# Reading a Binder Interface, One Substitution at a Time

## The starting pose

Our target is a DUF3108 domain-containing protein from Pseudomonadota, and the sequence shown may be only one domain of it. The binder is a 63-residue minibinder. Structures and outcomes alike are computed here, not measured: plausible as they look, they remain predictions.

Target sequence: MKFSFLSNAKAFGGQLAVLCAASCVAHVAFAKDLTFDKVFSDKAEPSSIHYQATYQNQSGEHQLEVWRDGQQRLKRRTDDSLETYATRAAGEAEFQMSVLDLKKKIHTRVDRTNLYRIGNFTDWYDLAHGLRHPKGDYQLAAIAAPANAPKALDACKWYGLTQQDRTTQICWSERSRIPLLILDQDGKAVWTVTKVERHPISPKVFVINDEGFIKNDANQDIEKD

Starting binder: SIEEVFEVIKEKLIEYGKEEEIPNLEYIYKLAPNMPPTEGKILLAGVFPKYLKKEDIEEIEEI

A model of the two together, with the target as the first chain:
């Protein structure tokens, strides 16, 4: 009598355990990932922004100052040695860009026709926000603020962006629609915003002052060949 | 990478007999380490598109 009960109970319990485990695993495996464009949207961004940041690249640490007026004018200044101006007409995606080499006094210009020919591998969003849309497959997840993170300038939401098994941690400001901190795979800050102003910007900020500069316009110089 | 974009453009300038443009390409490439990668790529690809075929520009876009 007792021996028969134990055999039947074992068979019954085995079926229930298999069903529960399979159901739980399948449900978790289909959880939806966040997308870059929805999380890091420029929708409802300030009409004007002026910010200062430091960033790291192959040549070391750099100081960056950025001015944006609407969707039409952008100025970036790097290390007091380079100035970049990008402008476009209202409602147009293509822009023109000028780079002033302040040390050598060389003005390099990329006009709108040239940018149109090279397609969409360059994006106004990337210039304006200091955050580049990832190429290829990526995973994006909300995360808790990293314990070792520097203090951000303002309130932000933290995200982990993973590509090719490398994770970048991003402190995104919803108020300013820019990243305030970006940490690399090792938790090192590679982008830090140190000042933000959202006041109207004087139009004089965007005037290109190239008096005494040599113009580097390859299209005009080509004729002599 | 910026280096890959530079090498592709340099190869195409040689292939199309535009070696006189290489010194300017090298100047622009020397600016790129001092700017964010997006600006450097725009500058490299945007100055020379007259010399490049559509297929070349598409190749650069994939980098």
């Amino acid at each position: 009598m007792k021996f028969s009960f134990l055999s039947n109970a074992k068979a019954f319990g085995g079926q229930l355990a298999v069903l529960c485990a399979a159901s739980c695993v399948a449900h978790v495996a289909f959880a939806k990932d966040l997308t870059f464009d929805k999380v890091f949207s420029d929708k409802a961004e300030p009409s004007s922004i002026h910010y200062q940041a430091t960033y790291q690249n192959q040549s070391g640490e750099h100081q960056l100052e950025v001015w944006r007026d609407g969707q039409q004018r952008l100025k970036r200044r790097t290390d007091d040695s380079l100035e970049t101006y990008a402008t476009r007409a209202a409602g147009e995606a293509e822009f023109q860009m000028s780079v002033l080499d302040l040390k050598k006094k060389i003005h390099t210009r990329v006009d709108r026709t040239n940018l149109y020919r090279i397609g969409n591998f360059t994006d106004w969003y990337d210039l304006a926000h200091g955050l580049r849309h990832p190429k290829g497959d990526y995973q994006l997840a909300a995360i808790a603020a990293p314990a070792n993170a520097p203090k951000a300038l303002d309130a932000c939401k933290w995200y982990g962006l993973t590509q090719q098994d490398r994770t970048t941690q991003i402190c995104w400001s919803e108020r300013s629609r820019i990243p305030l901190l970006i940490l690399d795979q090792d938790g090192k800050a590679v982008w830090t915003v140190t000042k933000v102003e959202r006041h109207p910007i004087s139009p004089k900020v965007f005037v290109i002052n190239d008096e005494g500069f040599i113009k580097n316009d390859a299209n005009q110089d080509i004729e002599k060949d | 990478s910026i280096e890959e974009v530079f090498e592709v453009i340099k190869e195409k300038l040689i292939e199309y007999g535009k070696e006189e443009e290489i010194p300017n390409l090298e100047y622009i490439y020397k600016l790129a380490p001092n700017m964010p990668p997006t600006e450097g790529k725009i500058l490299l690809a945007g100055v020379f598109p007259k010399y490049l075929k559509k297929e070349d520009i598409e190749e650069i876009e994939e980098i």

In the model, the binder lays helix 2, a short loop and helix 3 across the target's strands, while helix 4 sits near the target's helices. From helix 2, binder Y27 hydrogen-bonds to target D101 and packs against I106. In the loop, binder M35 rests on target L82. On helix 3, binder E39 forms a salt bridge with target R76, and binder I42 and L43 cover a nonpolar patch around target M97 and V99. Further along, binder P49 meets target N114, and on helix 4 binder I57 and I60 reach target R117, I118 and F121.

## Helix 2 and the strand face

The first candidate is Y27F + I60A. Binder Y27 holds target D101 and I106; binder I60 lies against target F121. The pair is predicted to bind far more weakly, so the start remains the running best. The model no longer settles on a placement for the binder. Phenylalanine lacks the hydroxyl needed to hydrogen-bond D101, which may matter, but I60A also removes bulk and the two effects can't be separated.

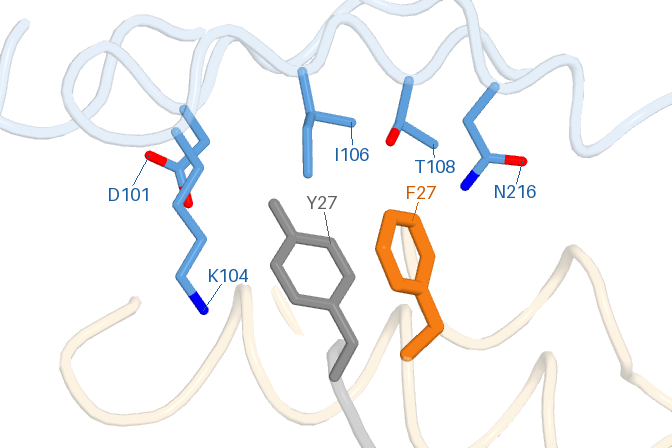
Y27F on the binder, with the old side chain gray, the new one orange, and target residues D101, K104, I106, T108 and N216 blue. The close-ups each come from a single predicted structure, whose polar contacts are dashed; a bond that most other predictions lack is treated as absent in the text.

Next comes M35G + L43Q. Binder M35 covers target L82, and binder L43 sits on target M97, V99 and T108. This candidate underperforms in silico by a large margin and is set aside. Again no reliable pose emerges. Glycine gives up a nonpolar side chain and glutamine brings polarity to a greasy patch; either could contribute.

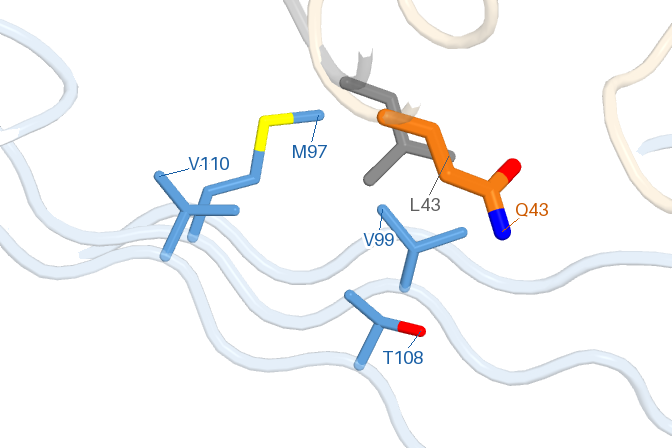
L43Q on the binder, beside target residues M97, V99, T108 and V110.

Consider Y27I + K50M. The tyrosine is the same one as before, while binder K50 only grazes target R117 and E223. The swap is expected to hurt, plainly though not drastically, and the running best stands. The modelled binding position is uncertain, so no new contacts can be read. Isoleucine keeps nonpolar bulk but cannot hydrogen-bond through its side chain, a possible cost at D101.

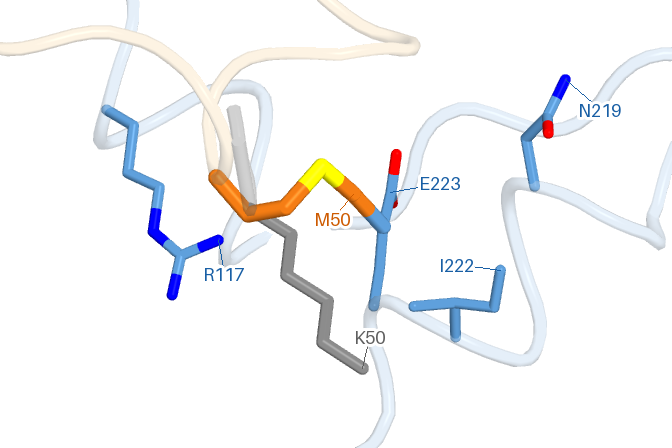
K50M on the binder, near target residues R117, N219, I222 and E223.

The candidate I28T + I42F touches helices 2 and 3. Binder I28 makes only slight contact with target N216, whereas binder I42 packs against target M97, T122 and L127. It is predicted to bind far more weakly and is not carried forward. The prediction offers no dependable pose. Phenylalanine's larger ring may crowd the spot, though I28T could share the blame.

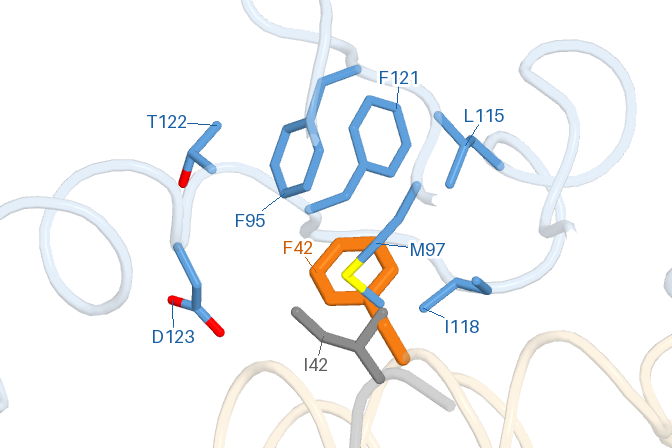
I42F on the binder, beside target residues F95, M97, L115, I118, F121, T122 and D123.

With L43M + I63V, one nonpolar residue replaces another at each site. Binder L43 covers target M97, V99 and T108; binder I63 lies at the fringe, near target K135. In silico the candidate performs on a par with the running best, which is kept. M43 retains all three contacts, and V63 has no steady one. Methionine's similar size and nonpolar character probably explain the even result at position 43.

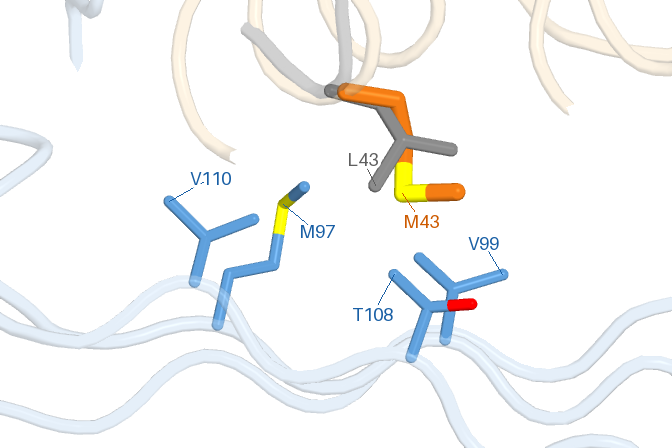
L43M on the binder, with target residues M97, V99, T108 and V110.

Now Y27V stands alone, again replacing the binder side chain that meets target D101 and I106. It is expected to hurt badly, and the running best is unchanged. No trustworthy pose is left to inspect. Here the loss belongs to one substitution: valine is smaller than tyrosine and has no hydroxyl, so the design probably misses both the hydrogen bond and the packing.

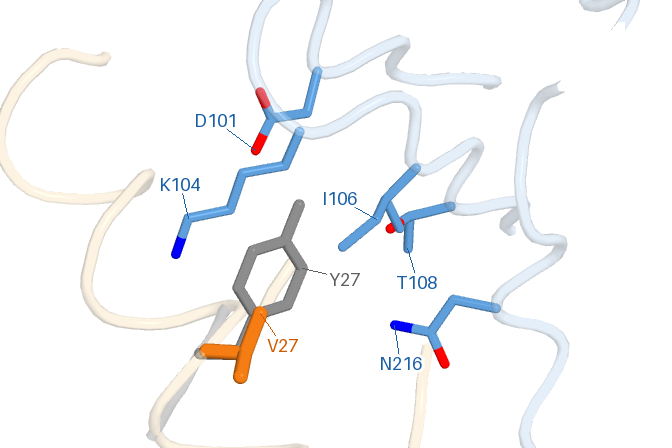
Y27V laid onto the earlier design's pose, with target residues D101, K104, I106, T108 and N216.

## The loop and helix 3

The candidate P36Q + I42L pairs a loop residue with a helix 3 residue. Binder P36 packs on target Y55 and R76; binder I42 sits on target M97, T122 and L127. Together they outperform the running best in silico and replace it. Q36 now hydrogen-bonds to target R76 and packs on Y55 and W191, while L42 reaches F95, M97, L115, D123 and L127. A polar side chain suits R76, and leucine suits the nonpolar pocket, but neither substitution can claim the gain alone.

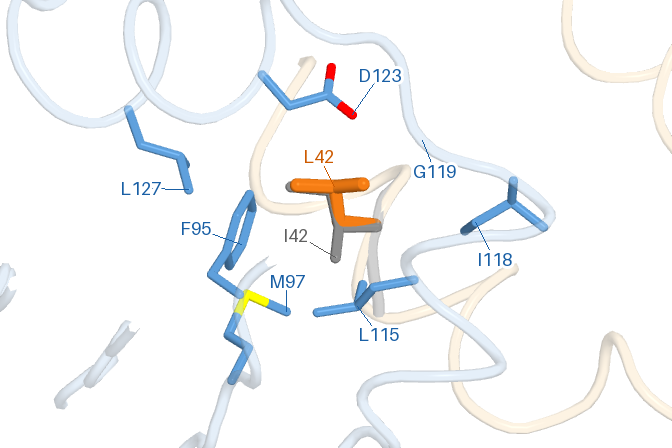
I42L on the binder, with target residues F95, M97, L115, I118, G119, D123 and L127.

From that new base comes N24Y + P49V. Binder N24 hydrogen-bonds to target N216; binder P49 packs on target N114 and makes a backbone hydrogen bond to R117. The pair is predicted to bind more tightly and becomes the running best. Y24 keeps the N216 hydrogen bond, and V49 packs on N114, R117 and I118. Valine's nonpolar side chain plausibly suits I118, though the credit remains shared.

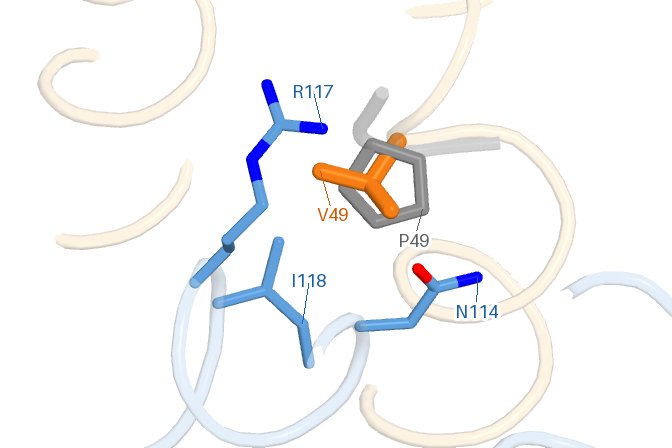
P49V on the binder, beside target residues N114, R117 and I118.

## The helix 4 edge and the ends of the site

E61A + E62R alters two neighbors on helix 4. Binder E61 makes a backbone hydrogen bond to target K135, and E62 is only marginally in contact with the same lysine. The candidate is predicted to bind about equally well, so the running best holds. A61 and R62 both stay near K135 with little contact. Since even a charge reversal at 62 comes with no net change, this edge probably contributes little.

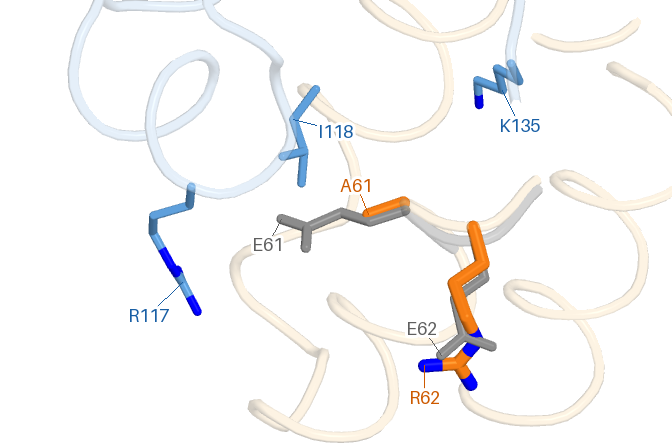
E61A + E62R on the binder, near target residues R117, I118 and K135.

P33I is a single substitution at the end of helix 2, where the backbone of binder P33 hydrogen-bonds to target N57, S59 and H62. It is expected to help, and it becomes the running best. I33 keeps the backbone hydrogen bonds to N57 and S59 but loses the one to H62; binder M35 gains a backbone hydrogen bond to N57, while binder L43 stops packing on T108. This mixed ledger doesn't clearly explain the gain.

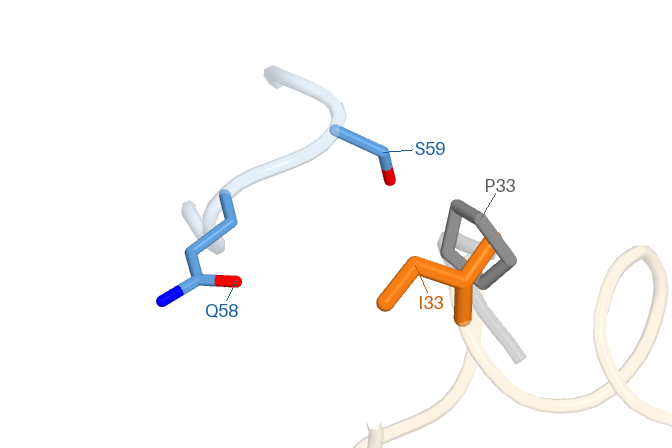
P33I on the binder, with target residues Q58 and S59.

T38Q + E61H follows. Binder T38 packs on target D123, D126 and L127 and hydrogen-bonds to D126; E61's backbone still meets K135. In silico the result is level, and the running best is retained. Q38 hydrogen-bonds to the backbone of D126 and packs on D126 and R132, while H61 makes only faint contacts. Another polar side chain at 38 seems able to serve this polar surface.

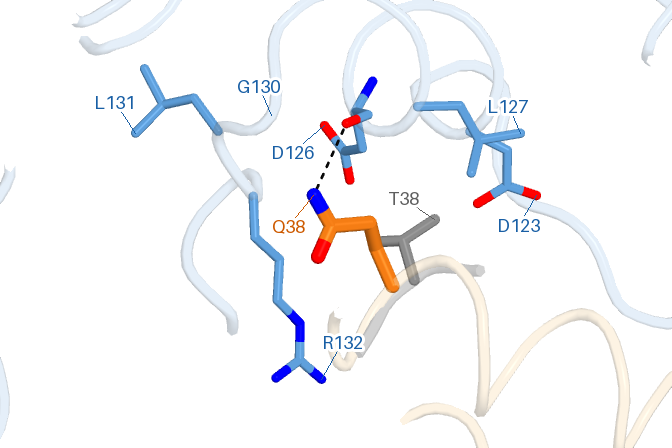
T38Q on the binder, beside target residues D123, D126, L127, G130, L131 and R132.

Y24Q + E62Q returns to helix 2 and the helix 4 edge. Binder Y24 now packs on target N216, and E62 hardly meets K135. The candidate is predicted to bind with similar strength and isn't carried forward. Q24 hydrogen-bonds to N216 and packs on target I222; Q62 has no lasting contact. A polar side chain can engage N216 too, which may be why the aromatic ring isn't missed.

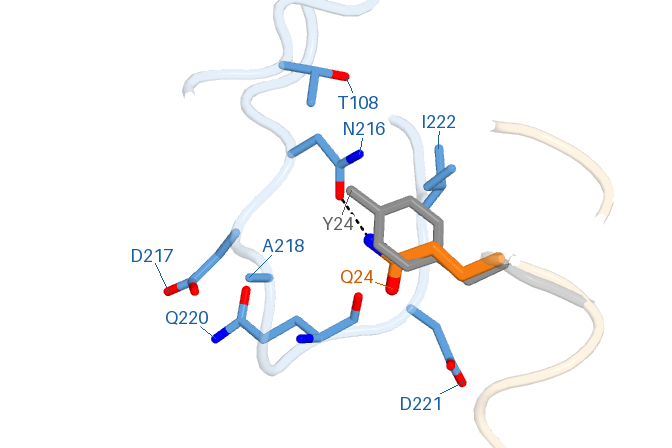
Y24Q on the binder, with target residues T108, N216, D217, A218, Q220, D221 and I222.

V49T + E61P tests the far end of helix 3 alongside helix 4. Binder V49 packs on target N114, R117 and I118; E61 keeps its backbone link to K135. No meaningful change is predicted, so the running best continues. T49 packs on N114 and I118 and hydrogen-bonds to R117, while P61 loses its contact. Threonine resembles valine in size, and its hydroxyl may offset some lost nonpolar character.

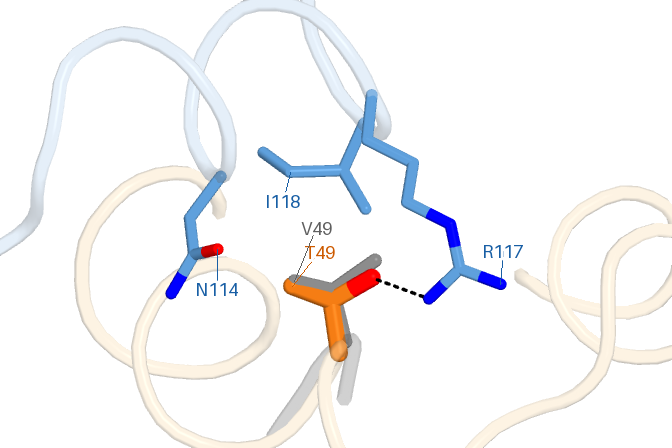
V49T on the binder, near target residues N114, R117 and I118.

## The charged pair and the nonpolar floor

In E39N + L43F, the binder's E39 is the salt-bridge partner of target R76 and also touches T84 and L127; L43 packs on V99. The candidate underperforms in silico and is dropped. N39 retains only L127, although F43 gains M97, T108 and V110 alongside V99. Losing the negative charge opposite R76 may outweigh that extra packing, but the pairing leaves this unproven.

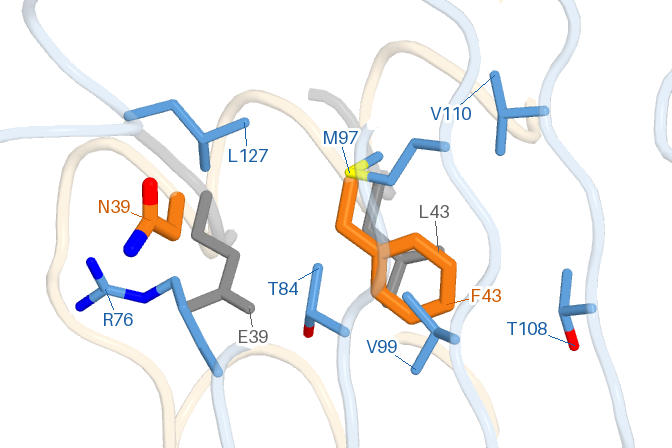
E39N + L43F on the binder, with target residues R76, T84, M97, V99, T108, V110 and L127.

M35V + L52T changes two loop residues. Binder M35 packs on target L82 and V99, with a backbone hydrogen bond to N57; the backbone of binder L52 bonds to R117. This candidate is predicted to bind far more weakly, leaving the running best in place. The pose shifts: V35 packs on T78 instead, T52 loses its contact, and Y27 no longer packs on I106. Valine's shorter side chain may not fill methionine's place, though L52T changes too.

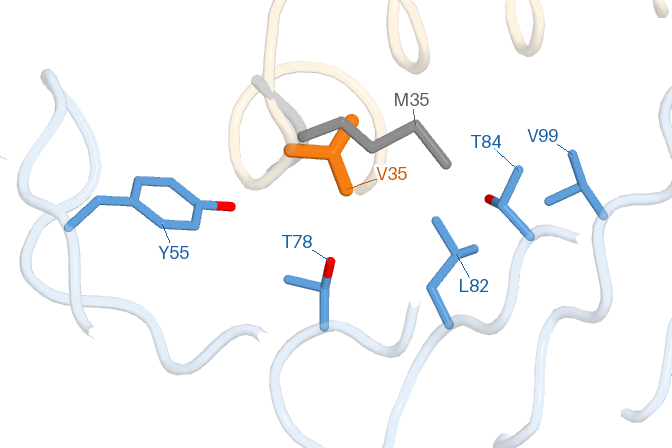
M35V on the binder, beside target residues Y55, T78, L82, T84 and V99.

L31P + A45L spans helices 2 and 3. Binder L31 packs on target L82 and D101; binder A45 packs on I118. The pair is expected to hurt, and the running best survives. P31 keeps L82 but not D101, L45 stays on I118, and Y27 loses its hydrogen bond to D101. Proline tends to disturb helices, a plausible cause, yet A45L cannot be cleared.

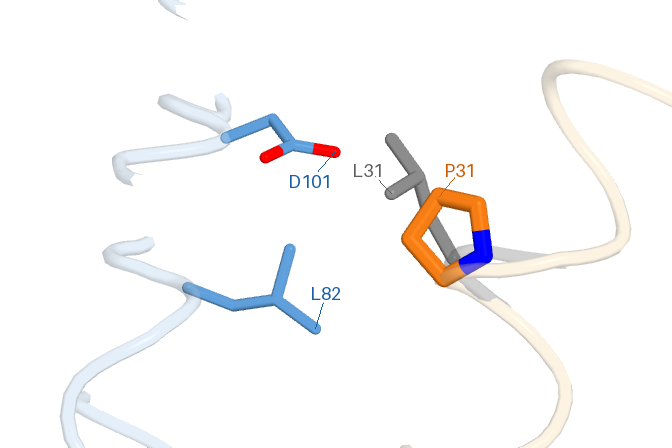
L31P on the binder, with target residues L82 and D101.

L42M acts alone on the binder leucine packed against target F95, M97, L115, D123 and L127. It neither helps nor hurts appreciably in silico, so L42 stays. M42 trades L115 for T122 and keeps the other four contacts. Both side chains are nonpolar and of similar size, which probably accounts for the tie.

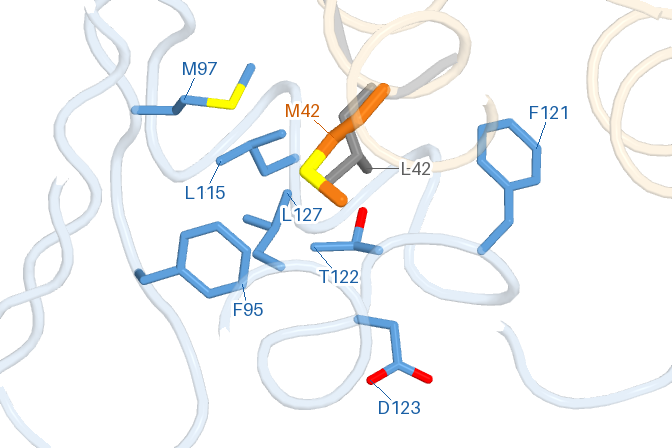
L42M on the binder, near target residues F95, M97, L115, F121, T122, D123 and L127.

## What this target wants from a binder

The best design overall therefore carries N24Y, P33I, P36Q, I42L and P49V, and is predicted to bind far more tightly than the start.

Best design: SIEEVFEVIKEKLIEYGKEEEIPYLEYIYKLAINMQPTEGKLLLAGVFVKYLKKEDIEEIEEI

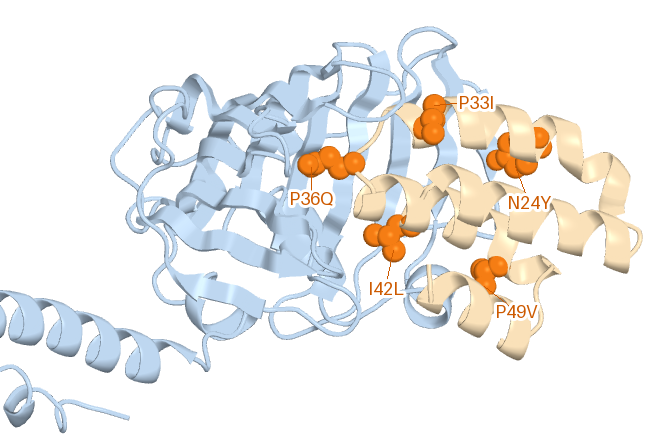
The whole final complex, with the target pale blue, the binder pale orange, and the side chains that differ from the start shown as orange spheres.

The predictions favor a tyrosine at binder position 27, facing target D101 and I106. Phenylalanine, isoleucine and valine all coincide with losses there, and valine does so alone. They also favor nonpolar side chains over the target's strand floor: methionine at 35, leucine or methionine at 42 and 43. Phenylalanine at 42 and glutamine at 43 look risky, though each was tried only with a partner.

Near target R76, keeping the acid at 39 and a glutamine at 36 looks sensible, but neither effect is isolated. Isoleucine at 33 has clearer support, having been changed alone, even if its contacts don't say why. At 49, valine and threonine both appear workable against N114, R117 and I118; at 24, tyrosine and glutamine both appear to suit N216. Positions 61 and 62 seem forgiving. What to avoid, as far as these predictions go, is stripping the hydroxyl from 27, shortening 35, or putting proline at 31, with the last two still awaiting a test on their own.